# Side-chain swaps in a minibinder against a glycosyltransferase

The target is a glycosyltransferase from Actinomycetes.

Target sequence: PGRARRHRLLACGRLVPRKGYDLAIRALSRIPNTELLLAGGPPPEHLDGEPEARRLRELADREGVGDRVHLLGAVDPARMPALMRSAALVLCTPVYEPFGIVPLEAMACAVPVVATDVGGHRDSVADGRTGRLVTPGDPDAVAAAVRDLLGSDRVRRRYGTAGRARVLARFTWPRVADGVEQVYRRLTAGHELKSEVA

Starting binder: MPRLTDAERRALRFAAAIMLKDARDEGDPAYARLLERMVDPLYRGDDEAIREFLVRVYRKLAERDPDPSQRRRMQRVLARR

Predicted structure:
Amino acid sequence: PGRARRHRLLACGRLVPRKGYDLAIRALSRIPNTELLLAGGPPPEHLDGEPEARRLRELADREGVGDRVHLLGAVDPARMPALMRSAALVLCTPVYEPFGIVPLEAMACAVPVVATDVGGHRDSVADGRTGRLVTPGDPDAVAAAVRDLLGSDRVRRRYGTAGRARVLARFTWPRVADGVEQVYRRLTAGHELKSEVA
Amino acid sequence: MPRLTDAERRALRFAAAIMLKDARDEGDPAYARLLERMVDPLYRGDDEAIREFLVRVYRKLAERDPDPSQRRRMQRVLARR
């Protein structure tokens, strides 16, 4: 009953500075009763040799959250859905992100996303409906969005349900293929029609 | 030439994201590199560059669709260009 109900945040991807895990760690220092799991990088047995892993651990210690940040190393893709579903939120804090694939994976698992407002995140995340878009490079903005969502299981569940619905409606193979084909047909047909008339 | 609409650019970005995830899960780096090359044109609105890659992306979809009748149909669409 009084056992810590430590919320779990998950971030995943390659362990490189561009992915902005340092932003997630700094935000964590502003969020009580919460752990952050980082999935990615080399296999767990090689993690100690990874310079970015050392840098992130040292940062976590400086921020006073070393006991709340867990670097997992590479995780088998088959296990990722269960890992995502174990998290209250997925964090995506890169400075640059062309596609926004991790948010789509989280949404497919019905997990809300807090993501920096960059590139592909603007396409995948529906701000205020399936997750939150926050100012890049701003740990206070990340922390505020996380605290807000952690404060309501009902809101998290609603965002998760909406996120999964969004993925199923827009990001399945048939939908993707149909969308590309419609562009292809319109551009080639329009080009041919204009050429024939002219 | 018709320009891509914002909705069409979004559809291509969505396609690239899903295909990239699929390529990463299946270990197809050539396919992944093709999709990554579309990033700047899609965000800049460089319609001419996008046209050059559109045939390649659509051909790849036609090869990978799980439904054989859809693969044949898309290949016929490609042949008509």

Nothing here was measured in a lab: all structures and outcomes are computed predictions.

1. What consequence does A15I/L61M have for binding? Binding is predicted to weaken relative to the template (the best design so far, here the starting binder). Ala15, in binder helix 1, only grazes target Val176 and Val180, while Leu61, in helix 3, packs against target Trp173, Ala177 and Val180. Isoleucine may crowd this nonpolar patch, but the mutant has no reliable pose, so neither swap can be singled out.

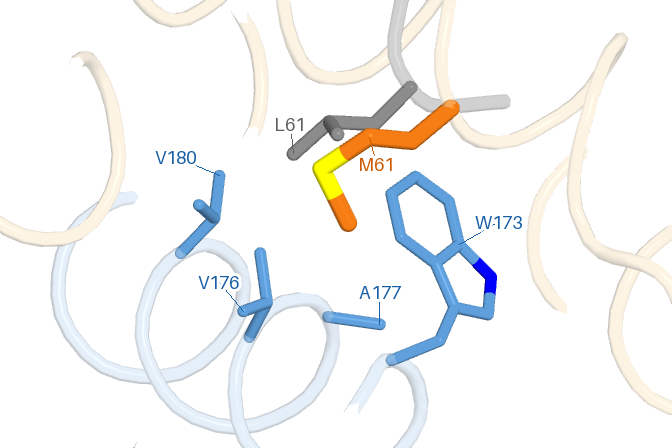
L61M beside target Trp173, Val176, Ala177 and Val180, with the old side chain gray, the new one orange and target residues blue. Here and below, any dashes link polar atoms that lie close in one sampled model; a bond that most other predictions lack is treated as absent in the text.

2. How would you characterise the impact of D22N on the bound state? The modelled bound state is essentially unaltered. Asp22, in binder helix 1, rests against target Trp173, which the neutral Asn22 only brushes, and binder Leu12 loses target Val180. The charge at position 22 seems to matter little. The template stays.

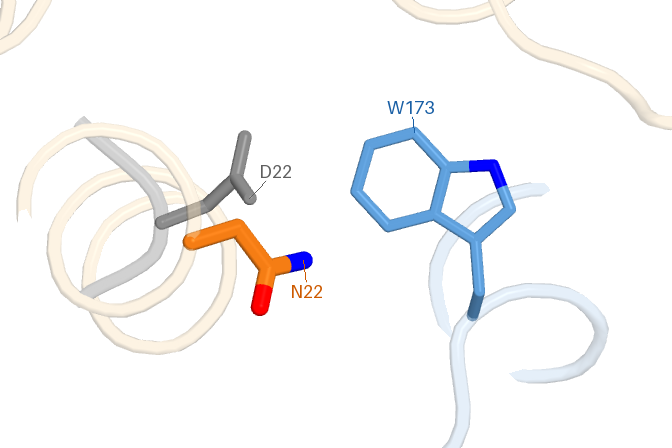
D22N beside target Trp173.

3. Is L12E/E36Y expected to increase affinity? No; a large decrease is expected, and the template stays. Binder Leu12 packs on target Val180, whereas Glu36, in helix 2, hardly reaches target Phe99. Pressing a carboxylate against valine is a plausible cause, but the swaps come together and the mutant's pose is uncertain.

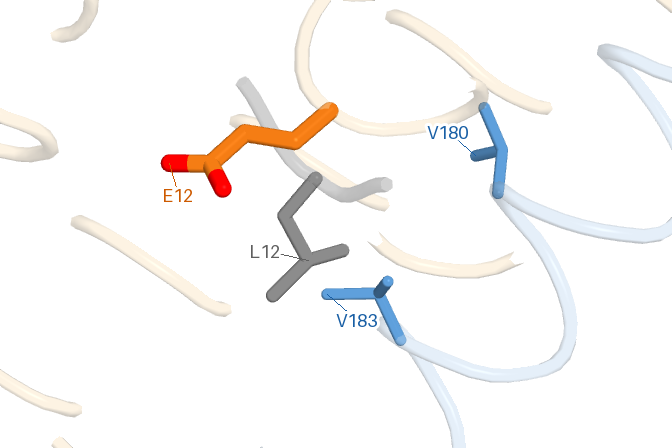
L12E beside target Val180 and Val183.

4. What does D22E/R64T/L78I/R81W do to binding? Predicted binding becomes weaker, so none of these swaps is kept. In the template, Asp22 and Arg64 lie against target Trp173, while Leu78 and Arg81, at the binder's C-terminal end, lie against target Tyr184. Both aromatic contact sites change at once, and without a dependable pose the cause remains open.

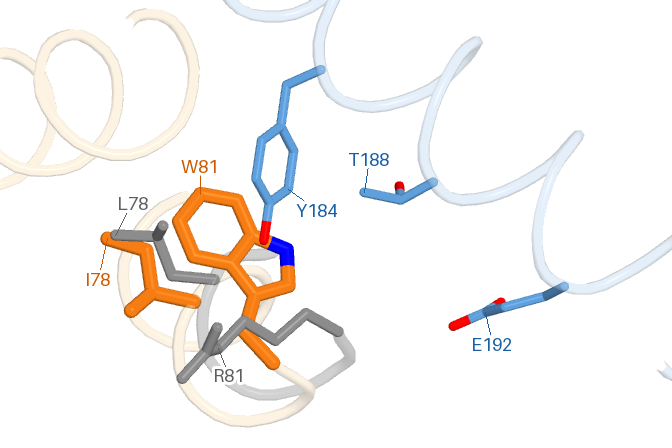
R81W and L78I near target Tyr184, Thr188 and Glu192, with the mutant laid onto the earlier design's pose.

5. How does I18V affect the bound state? The bound state is predicted to be stabilised. Val18, in binder helix 1, keeps isoleucine's contacts with target Phe171 and Val176, and nearby binder Ala15 now packs on Val176 too. Removing one carbon probably lets the helix settle closer while staying hydrophobic. This mutant becomes the template.

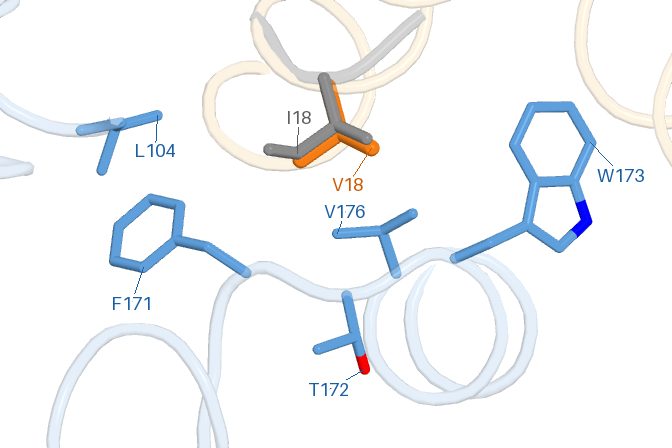
I18V among target Leu104, Phe171, Thr172, Trp173 and Val176.

6. Is Y58H expected to increase affinity? No; a decrease is expected. Tyr58, in binder helix 3, spans target Val180, Glu181 and Tyr184, but the smaller, more polar His58 holds no lasting contact. Binder Val18 and Lys60 gain target Trp173, while Leu4, Tyr43 and Leu61 each lose an interaction, suggesting that the large ring helps seat the whole binder. The template keeps Tyr58.

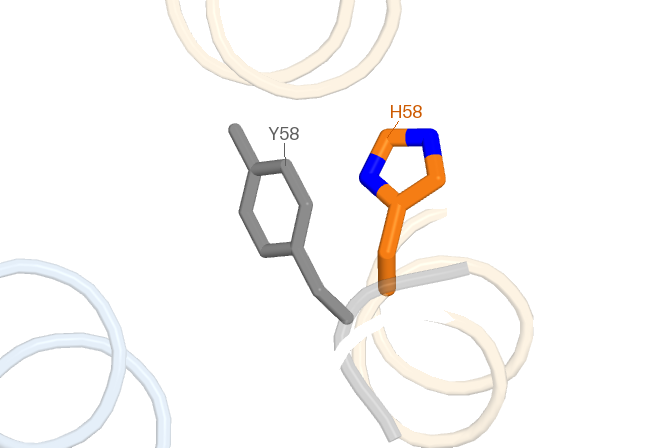
Y58H, with the old binder laid onto the new pose and no target residue close enough to draw.

7. What consequence does L35K/R73K have for binding? Binding is predicted to become much weaker, leaving the template unchanged. Leu35, in binder helix 2, skims target Phe99, and Arg73, in helix 4, forms a salt bridge with target Glu181 close to the like-charged Arg185. Lysine might disrupt nonpolar packing at 35 or bridge less well at 73, but no trustworthy pose emerges to show either.

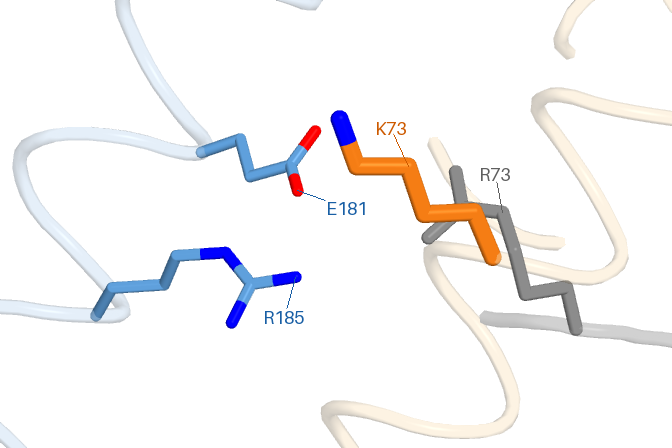
R73K beside target Glu181 and Arg185.

8. How would you characterise the impact of F14Q on the bound state? The computed bound state is stabilised, and the mutant becomes the template. Phe14, in binder helix 1, presses on target Asp123 and Phe171, while Gln14 touches only Phe171. Binder Met1 and Leu12 gain target His191 and Val183, respectively, although Val57 loses target Val180. A slim, polar side chain may suit the neighbourhood of charged Asp123 better than a bulky ring.

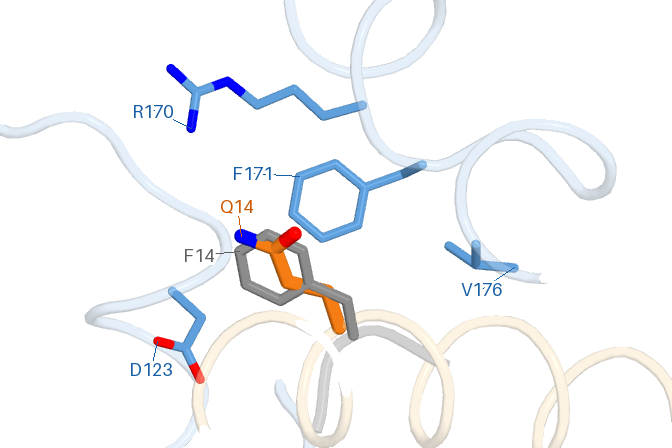
F14Q among target Asp123, Arg170, Phe171 and Val176.

9. Is E8K expected to increase affinity? No; a steep decrease is expected. Glu8, in binder helix 1, packs on target Val183 and Arg186 and forms a salt bridge with the arginine. Lys8 keeps the packing but brings positive charge against positive charge, which very likely explains the loss. The template retains Glu8.

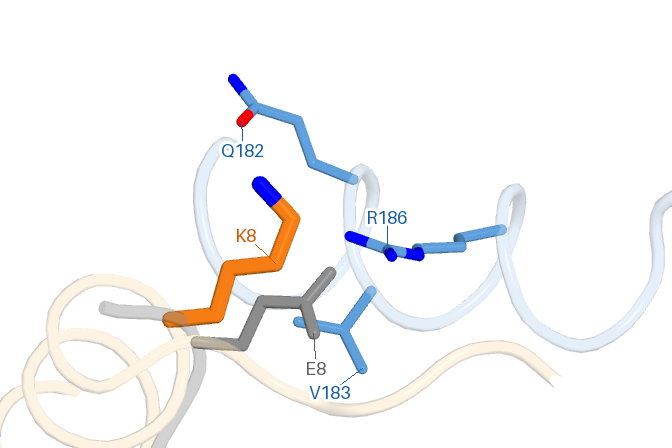
E8K beside target Gln182, Val183 and Arg186.

10. What does R13S do to binding? Predicted binding weakens sharply. Arg13, in binder helix 1, forms a salt bridge with target Asp123, whereas the short, neutral Ser13 hydrogen-bonds to the backbone of target Pro98. Binder Tyr43 loses its own bond to that backbone, and other contacts shuffle. The new ones apparently cannot replace the charge pair, so the template keeps Arg13.

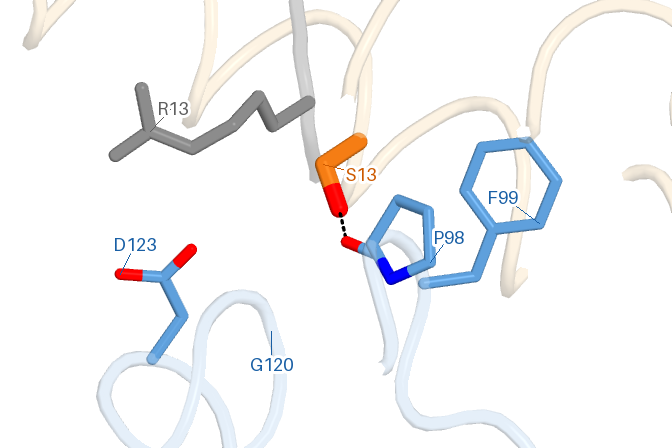
R13S near target Pro98, Phe99, Gly120 and Asp123.

11. How does L4V/Y58F affect the bound state? It is stabilised in the prediction, and both swaps enter the template. Val4, in the binder's N-terminal loop, packs on target Leu187 as leucine did. Phe58 still covers target Val180, Glu181 and Tyr184, so tyrosine's hydroxyl appears dispensable. The unchanged contacts do not explain the gain or assign it to either swap.

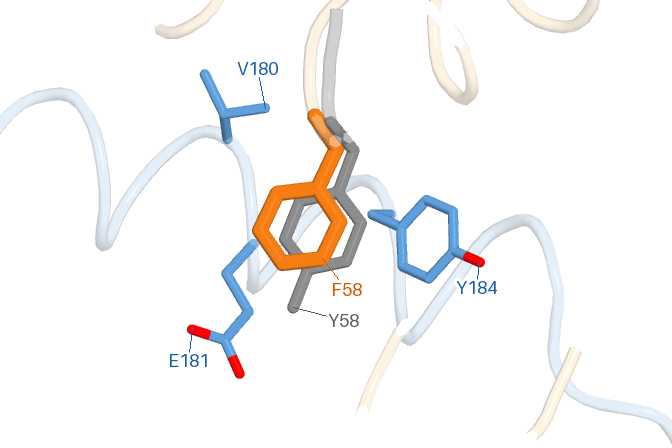
Y58F beside target Val180, Glu181 and Tyr184.

12. Is F58L/R64K/D65G/R81F expected to increase affinity? No; a decrease is expected, and the template stands. On the binder, Leu58 loses target Glu181, Lys64 lets go of target Trp173, and Gly65, in the following loop, lacks aspartate's hydrogen bond to that tryptophan. Phe81 still meets target Tyr184 and removes a positive charge near Arg185. Thinner coverage around positions 58 to 65 may outweigh that relief, though no swap is isolated.

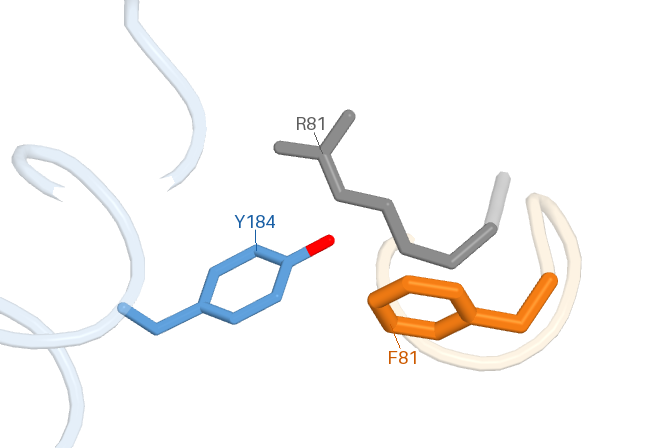
R81F beside target Tyr184, with the old binder laid onto the new pose.

13. What consequence does L20Y/Y43F/R51H/V55P have for binding? Binding is predicted to become stronger, and all four swaps join the template. Binder Tyr20 keeps leucine's contacts with target Phe99 and Ile101. Phe43, in helix 2, still packs on target Pro98 and Gly119, without the hydroxyl that bonded to the target backbone. In helix 3, His51 and Pro55 pack on target Leu187 and Tyr184, respectively, where their predecessors made little contact. Binder Leu35 gains Phe99, and Arg24 takes over from Lys21 in the salt bridge to target Glu105. Broader packing may explain the gain, which belongs to the set as a whole.

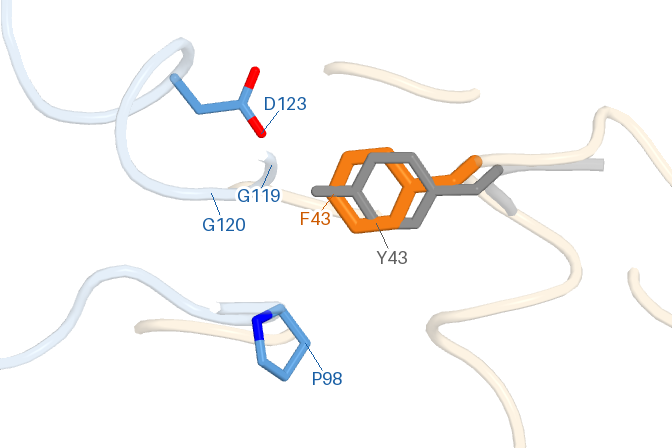
Y43F near target Pro98, Gly119, Gly120 and Asp123.

14. How would you characterise the impact of R80L on the bound state? The predicted bound state is about the same. Arg80, in binder helix 4, has no stable partner, and Leu80 only brushes the target's tail at His191, Glu192, Leu193 and Ser195. This edge seems to offer a hydrophobic side chain little to grip. The template stays.

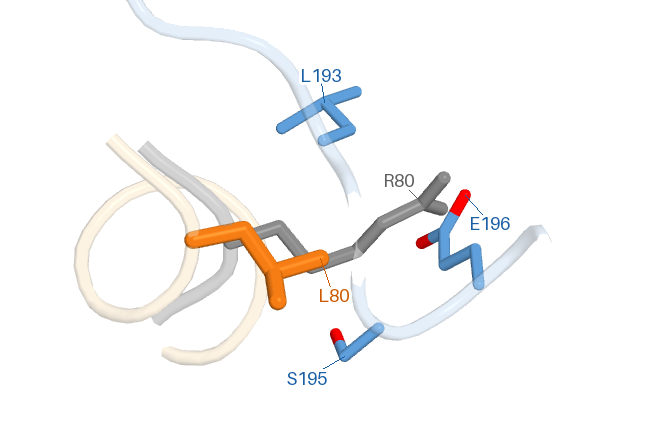
R80L near target Leu193, Ser195 and Glu196.

15. Is L61M/R81Q expected to increase affinity? No; little change is expected, and neither swap is kept. Binder Met61 retains leucine's partners and adds target Val176, while Gln81 stays on target Tyr184 and hydrogen-bonds to Thr188. Extra contacts evidently need not help. Methionine's tolerance here casts suspicion on A15I in mutant 1, although the background differs.

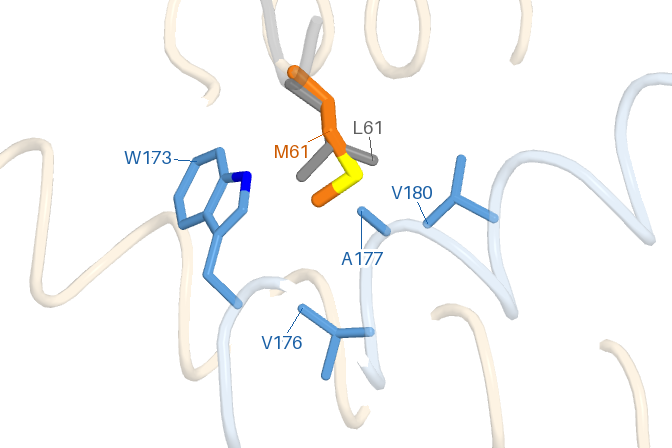
L61M among target Trp173, Val176, Ala177 and Val180.

16. What does R10K do to binding? Predicted binding is practically unchanged, so the template remains. Arg10, in binder helix 1, hardly touches target Asp123, and Lys10 sits near the like-charged target Arg170. The swap conserves charge and breaks no salt bridge, which may be why it is tolerated.

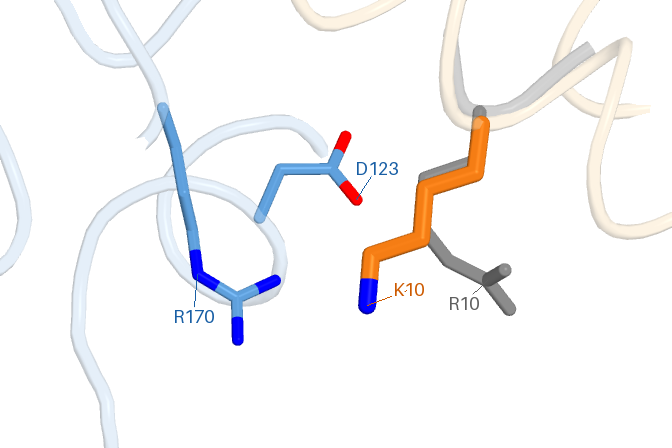
R10K near target Asp123 and Arg170.

17. How does P2A/Q14F/Y20L/H51R affect the bound state? The modelled bound state is strongly destabilised, and the template stays. Binder Ala2 loosens proline's hold on target Leu187, and Phe14 presses on target Asp123 and Arg170 as well as Phe171. Leu20 keeps tyrosine's partners, and Arg51 adds a hydrogen bond to Leu187's backbone. Binder Leu35 and Glu36 lose target Phe99, and the bridge to target Glu105 returns to Lys21. Mutant 8 makes Phe14 a suspect, but the other swaps may contribute.

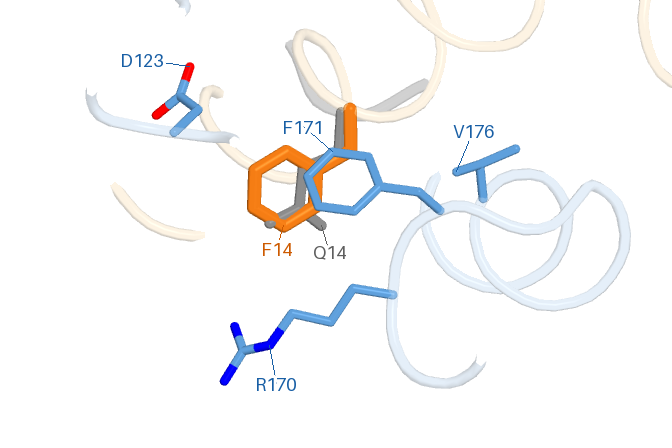
Q14F among target Asp123, Arg170, Phe171 and Val176.

Mutant 13 is the best design overall, carrying L4V/F14Q/I18V/L20Y/Y43F/R51H/V55P/Y58F. It has a confidently modelled interface and is predicted to bind far better than the starting binder.

Final binder: MPRVTDAERRALRQAAAVMYKDARDEGDPAYARLLERMVDPLFRGDDEAIHEFLPRVFRKLAERDPDPSQRRRMQRVLARR

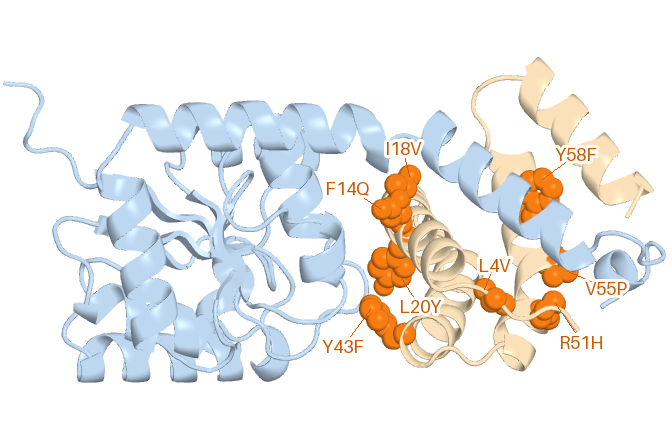
The whole final complex, with the target pale blue, the binder pale orange and side chains that differ from the start as orange spheres.

What does this target want from a binder? The predictions favor an acid at binder position 8 facing target Arg186 and arginine at 13 facing target Asp123. Between and beyond these charge pairs, they favor nonpolar coverage of the target helix running from Trp173 to Leu187: Leu12, a compact Val18, a large ring at 58, and leucine or methionine at 61. Beside target Phe171, glutamine is preferred to phenylalanine at binder position 14.

The best model also covers target Pro98 and Phe99 with binder Tyr20, Val39 and Phe43, and target Tyr184 and Leu187 with Pro55 and His51, though these were never tested singly. Binder positions 10, 22 and 80 tolerate the single swaps tried. The predictions argue against reversing the charge at 8, shortening 13 to serine or placing histidine at 58, and more tentatively against bulk at 15 or charge at 12 and 35.